A tyrosine on a loop near the N terminus, with acidic residues close by, marks the binding site on the target, a cyanophage baseplate Pam3 plug gp18 domain-containing protein from Listeria. The binder is a 119-residue nanobody, followed here through a ranked series of variants. All structures are computed, and every outcome reflects a model's assessment of the interface rather than a measurement.

Target sequence: MAIREYLPVDIDDIPERFDVDIEDETFIFQVNYNMSQKYYTIDLYSSDEDPIMLGEKLVLNESLWEGIYDERLPAPTLIPMDESGLAKAITPDNFMKTVFIFFDNIVQDLEPTLGEGDSDG

Starting nanobody: EVQLVESGGGVVQPGGSLRLSCAASGFTSVPQLMYWYRQAAGIERELIASINRGGSTNYVDSVKGRFTISRDNSENTMYLQMNSLRAEDTGLYYCAALAKRGGRLNKYWGQGTLVTVSS

Predicted starting complex, target first:
């Protein structure tokens, strides 16, 4: 079984905005926390800073952008999941400690999902 | 000026042990994720272990229980303790790091260190 990669959010920097290459395509992610409603959201932009999907709420065990077909979205599925088996929701106490936003939890290949492309070239 | 430098590779008998090190330098903050990959002749490079900044680890099944990844954030160094080595563990072992620089998540690679397990 391959190791599942996840989006490396830096919780101390939220709201955090950073560029990331996913399968040779550059996206801008912004991770936010709604203090009044107590949940995290993702804003997704293209490399040109054009909005793709804004305000996507992170929900435990639910894929981001589920049911949305849009060719601008990242190719792999992203899904927040809990490695501890104990979480009922994503909270500041568990996010990036036992709860991670994983890439493609159904089929994994040996090539990295994140990074500046395939080193086998 | 970012560098990852592996060391500790060598020739070892089946059942033996090796400890690999990866010294990281030139990063402005401790990398969010660090990895060990290996590449045997004729096959694609394989991710075998990962460790995040907080010390959470993951392993592929083929090394689980035999290999231990660790890191010392104060020395910016990652380790791979390899026990109960088998011929199938032979290959070039690479250190990699995922770190944010200037608002961009980048992946950085070492040059690799060779591990040979032979009787």

Numbering runs sequentially along each chain, without an antibody scheme. Substitutions are always in the binder, and each variant is built on and compared with the running best.

## Variant 1: R53K+Y59L

In CDR2, Arg53 forms a salt bridge with target Asp10, and Tyr59 grazes target Ile3. With both replaced, predicted binding is stronger, and the pair is carried forward. Lys53 only brushes target Asp10, as Leu59 does target Met1 and Ile3. Binder Ser56 gains a hydrogen bond to the backbone of target Lys97, while binder Gln32 loses one to Asp10. These contacts do not clearly explain the gain, and neither substitution can be credited alone.

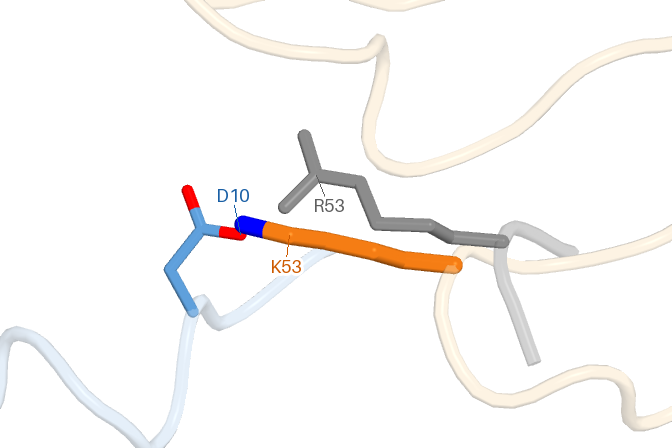
R53K beside target Asp10, with the old side chain gray, the new one orange and the target blue. Only one of the repeated predictions is pictured each time, with dashes for its possible hydrogen bonds; the text goes by what most predictions agree on, which may be fewer bonds.

## Variant 2: N52G+L59I

Asn52 in CDR2 hydrogen-bonds to target Tyr6 and the Met96 backbone, while binder Leu59 lightly touches target Met1 and Ile3. The pair is predicted to be very harmful. No reliable complex emerges. Losing the asparagine's bonds is a plausible cause, though the two effects are not separated.

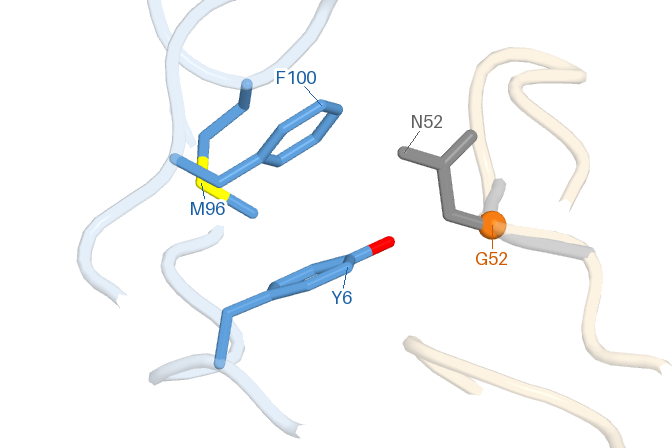
N52G laid onto the earlier design's pose, with target Tyr6, Met96 and Phe100.

## Variant 3: L98F

Leu98 in CDR3 rests against target Leu114. With phenylalanine here, predicted binding is far weaker. The nanobody cannot be placed with confidence, perhaps because a rigid ring is too bulky for the space leucine fills.

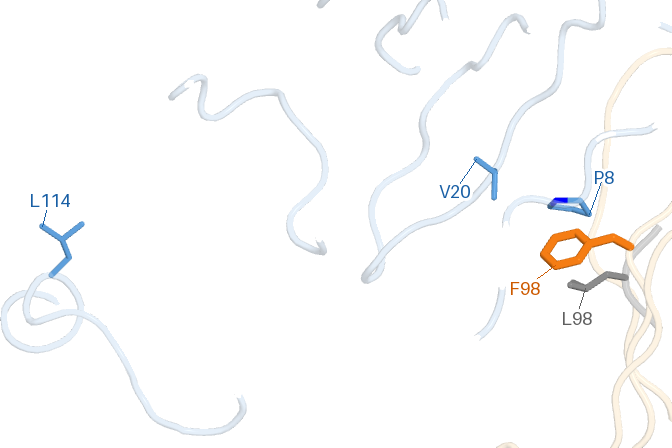
L98F with target Pro8, Val20 and Leu114.

## Variant 4: K107R

Lys107 in CDR3 lies against target Glu116. Arginine is predicted to be helpful and joins the running best. It forms a salt bridge with target Glu5, hydrogen-bonds to the backbone of target Leu114, and touches the adjoining Gly115 and Glu116. The charge is unchanged, so the benefit probably comes from the guanidinium group, whose reach and spread of donors can engage separate target loops at once.

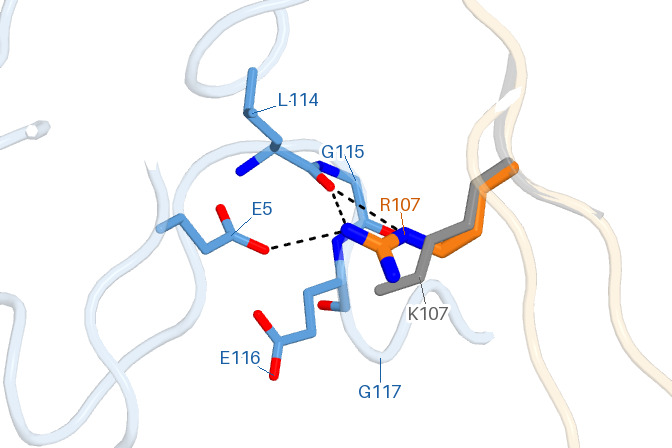
K107R with target Glu5 and Leu114 through Gly117.

## Variant 5: L33V

Leu33 in CDR1 sits against target Tyr6. Shortening it to valine makes predicted binding stronger, and the substitution is kept. Val33 still touches the tyrosine, while target Asp10 gains a hydrogen bond from binder Gln32 and a salt bridge from binder Lys53. The smaller side chain may let both binder loops settle closer to that aspartate.

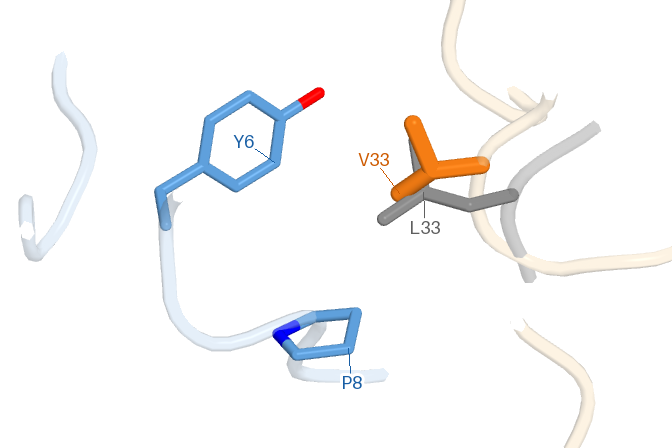
L33V with target Tyr6 and Pro8.

## Variant 6: N52T

Binder Asn52, hydrogen-bonded to target Tyr6, becomes threonine. Predicted binding is much weaker. The pose shifts, and Thr52 lies against target Tyr6 and Phe100 without the hydrogen bond. Binder Tyr35 and Tyr37 pick up contacts with target Glu5, but the salt bridge from binder Lys53 to target Asp10 is among those lost. Asparagine's amide probably helps position the nanobody, which would also fit the glycine variant.

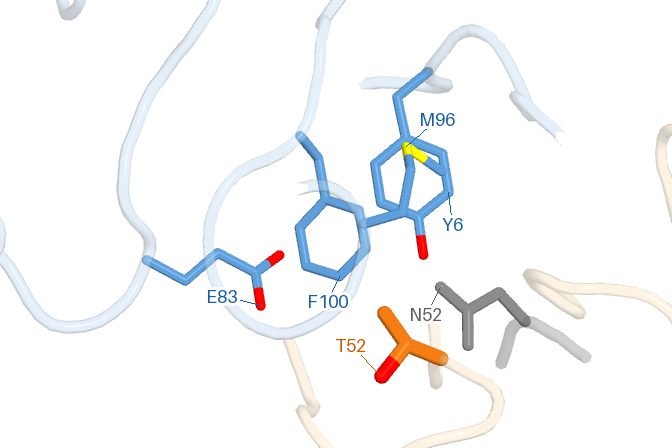
N52T with target Tyr6, Glu83, Met96 and Phe100.

## Variant 7: R107D

Binder Arg107 pairs with target Glu5 and, on the target's C-terminal loop, touches Pro112 and Gly115 and bonds to the Leu114 backbone. Aspartate is predicted to be very harmful. The model finds no dependable arrangement, probably because a short acid loses those bonds and faces the target's own negative charge.

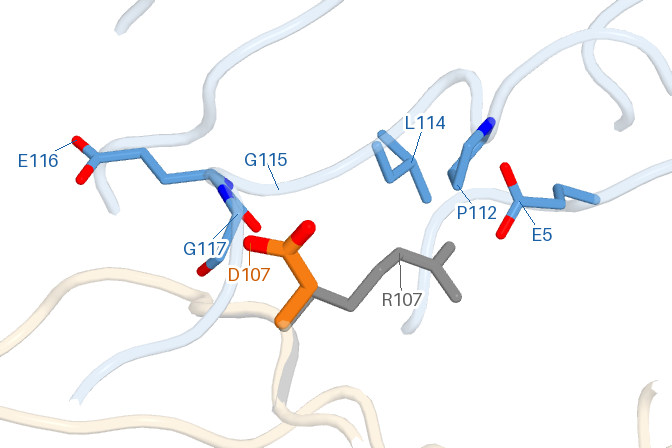
R107D laid onto the earlier design's pose, near target Glu5, Pro112, Leu114 and Glu116.

## Variant 8: K100D

Lys100 in CDR3 forms salt bridges with target Asp10 and Glu16, leans on target Phe18 and hydrogen-bonds to the backbone of target Pro8. Reversing its charge leaves predicted binding far weaker. The pose becomes uncertain, and repulsion from the target's carboxylates is a likely reason.

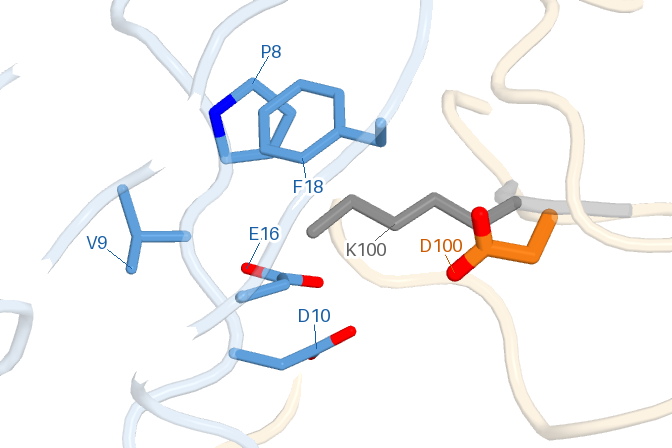
K100D laid onto the earlier design's pose, near target Pro8, Asp10, Glu16 and Phe18.

## Variant 9: R107M

Methionine replaces binder Arg107, the link between target Glu5 and the Leu114 backbone. The change is predicted to be severely harmful, and it yields no trustworthy pose. Methionine is long and flexible but uncharged, which suggests that length alone cannot stand in for arginine's polar bonds.

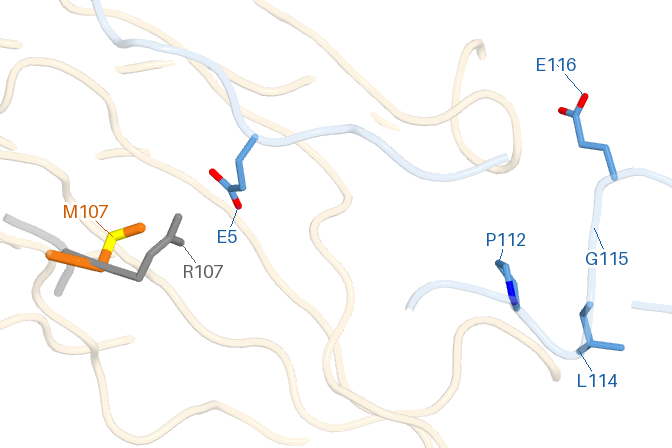
R107M with target Glu5, Pro112 and Leu114 through Glu116.

## Variant 10: L98R

Binder Leu98, in contact with target Leu114, becomes arginine. Predicted binding is weaker. Arg98 meets target Pro8 instead, and despite some gains elsewhere, binder Arg107 loses its hold on target Pro112 and Leu114. Together with the phenylalanine result, this suggests that a moderately sized aliphatic residue best supports the target's C-terminal loop.

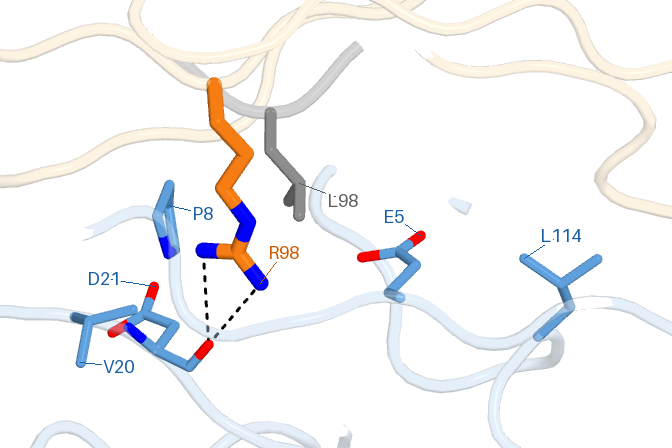
L98R with target Glu5, Pro8, Val20, Asp21 and Leu114.

## Variant 11: S56D+R107L

Ser56 in CDR2 hydrogen-bonds to the backbone of target Lys97, while binder Arg107 engages target Glu5 and the C-terminal loop. Together the substitutions make predicted binding far weaker, and no convincing complex forms. Leucine cannot supply arginine's salt bridge, which may be explanation enough, but the share due to Asp56 is unknown.

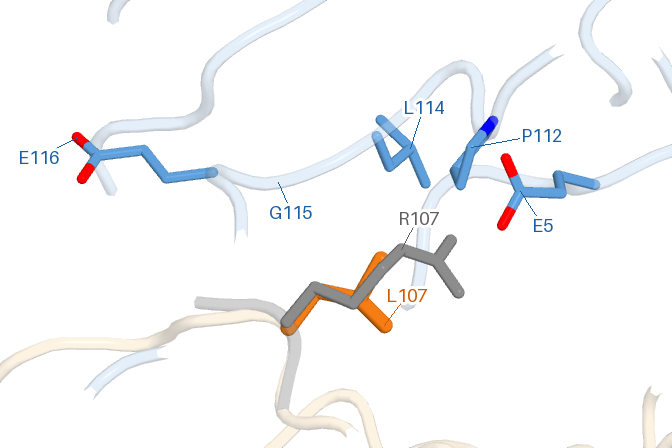
R107L laid onto the earlier design's pose, near target Glu5, Pro112 and Leu114.

## Variant 12: Q32R

Gln32 in CDR1 touches target Pro8 and hydrogen-bonds to target Asp10. Arginine here is predicted to be harmful. It bonds to the Pro8 backbone and pairs with target Glu16, while binder Lys100 loses both of those interactions and its salt bridge to Asp10. The added positive charge appears to compete for partners the lysine already serves.

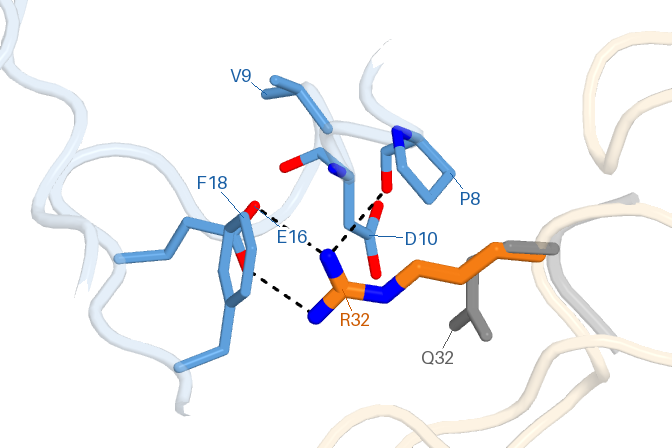
Q32R with target Pro8, Val9, Asp10, Glu16 and Phe18.

## Variant 13: Q32Y

Tyrosine takes the place of binder Gln32, next to target Pro8 and Asp10. Predicted binding becomes much weaker. In a shifted pose, Tyr32 lies against target Tyr6, and framework Glu44 parts from target Leu110. The ring probably cannot reproduce the slimmer amide's fit beside Asp10.

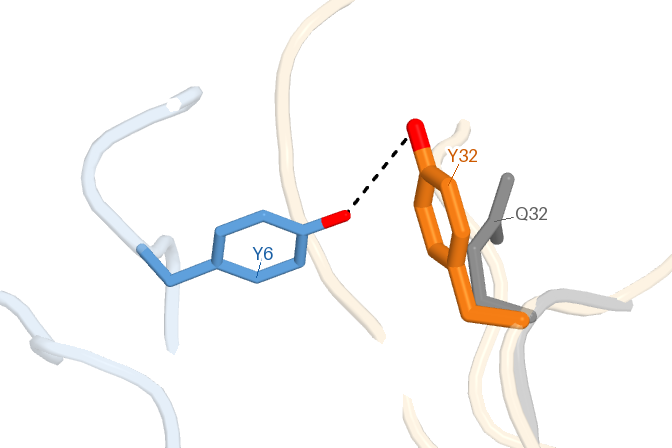
Q32Y with target Tyr6, the old binder laid onto the new pose.

## Variant 14: R104I

Arg104 in CDR3 lies along target Asp19 and forms salt bridges with target Asp21 and Glu116. Isoleucine is predicted to be highly harmful. It finds no consistent partner, the nanobody moves, and contacts with target Leu110, Pro112 and Leu114 are lost. This acidic patch seems to need a long, positive side chain.

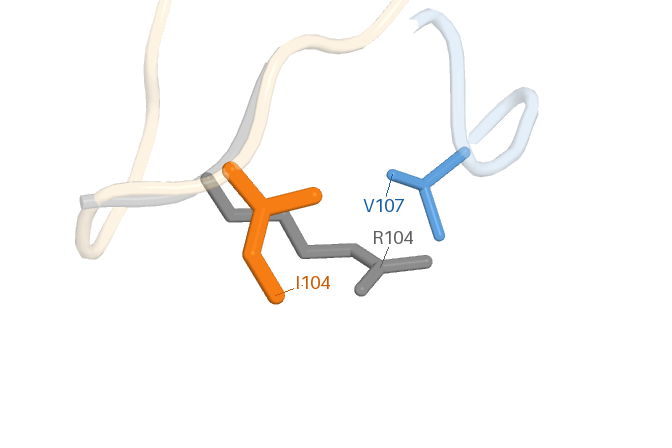
R104I with target Val107, the old binder laid onto the new pose.

## Variant 15: Y35N+K100Y

Tyr35 in CDR1 only skims target Glu5, whereas binder Lys100 engages target Pro8, Asp10, Glu16 and Phe18. With both replaced, predicted binding is far weaker, and the nanobody's placement is unresolved. Loss of the lysine's charge would fit the K100D result, though Asn35 may contribute.

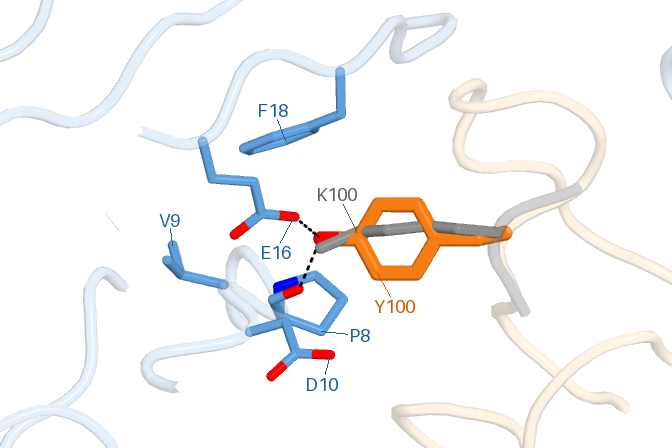
K100Y with target Pro8, Val9, Asp10, Glu16 and Phe18.

## Variant 16: R107V

Binder Arg107, which reaches target Glu5, Pro112, Leu114 and Gly115, becomes valine. The substitution is predicted to be very harmful, leaving no reliable pose. A short, nonpolar branch presumably can neither span these target loops nor bond to them.

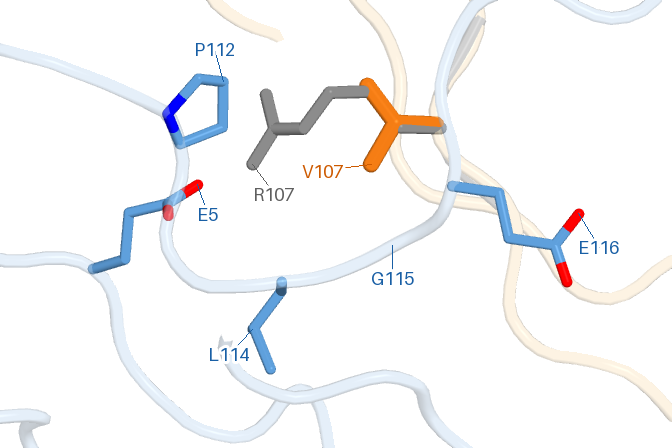
R107V laid onto the earlier design's pose, near target Glu5, Pro112 and Leu114.

## The overall best and what the target wants

The overall best is variant 5, carrying L33V+R53K+Y59L+K107R. Its predicted binding is far stronger than the starting design's, and its interface is modelled with confidence.

Final nanobody: EVQLVESGGGVVQPGGSLRLSCAASGFTSVPQVMYWYRQAAGIERELIASINKGGSTNLVDSVKGRFTISRDNSENTMYLQMNSLRAEDTGLYYCAALAKRGGRLNRYWGQGTLVTVSS

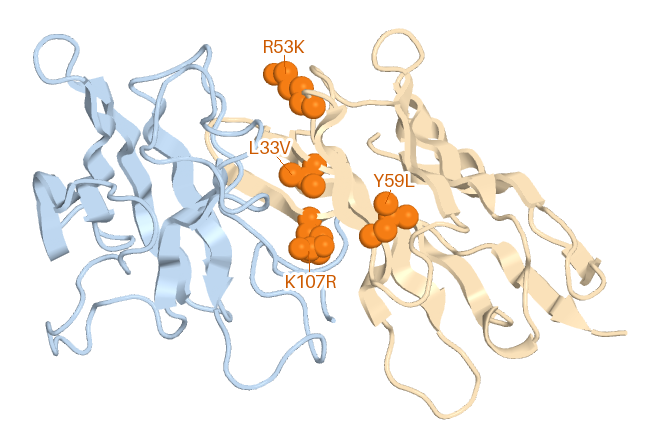
The whole final complex, with the target pale blue, the binder pale orange and side chains that differ from the start as orange spheres.

The predictions favor long, positive CDR3 side chains matched to the target's acids: Lys100 for target Asp10 and Glu16, Arg104 for target Asp21 and Glu116, and Arg107 for target Glu5 and the Leu114 backbone. At binder position 107, arginine outranks lysine. Binder Leu98 adds an aliphatic contact with target Leu114. Binder Gly103 and Leu105 pair backbone to backbone with target Asp19, and framework Leu47 and Val60 cover target Ile3, though no variant tests these positions.

In the other binder loops, the predictions favor amides at Gln32 and Asn52, bonding to target Asp10 and Tyr6 respectively, and a compact Val33. Binder Lys53 and Leu59 are supported only as a pair. The predictions argue against acidic or uncharged replacements for the three basic CDR3 residues, larger side chains at binder positions 32 and 98, and giving up the amide at 52. Even on this acidic surface, extra positive charge is disfavored where it displaces existing contacts.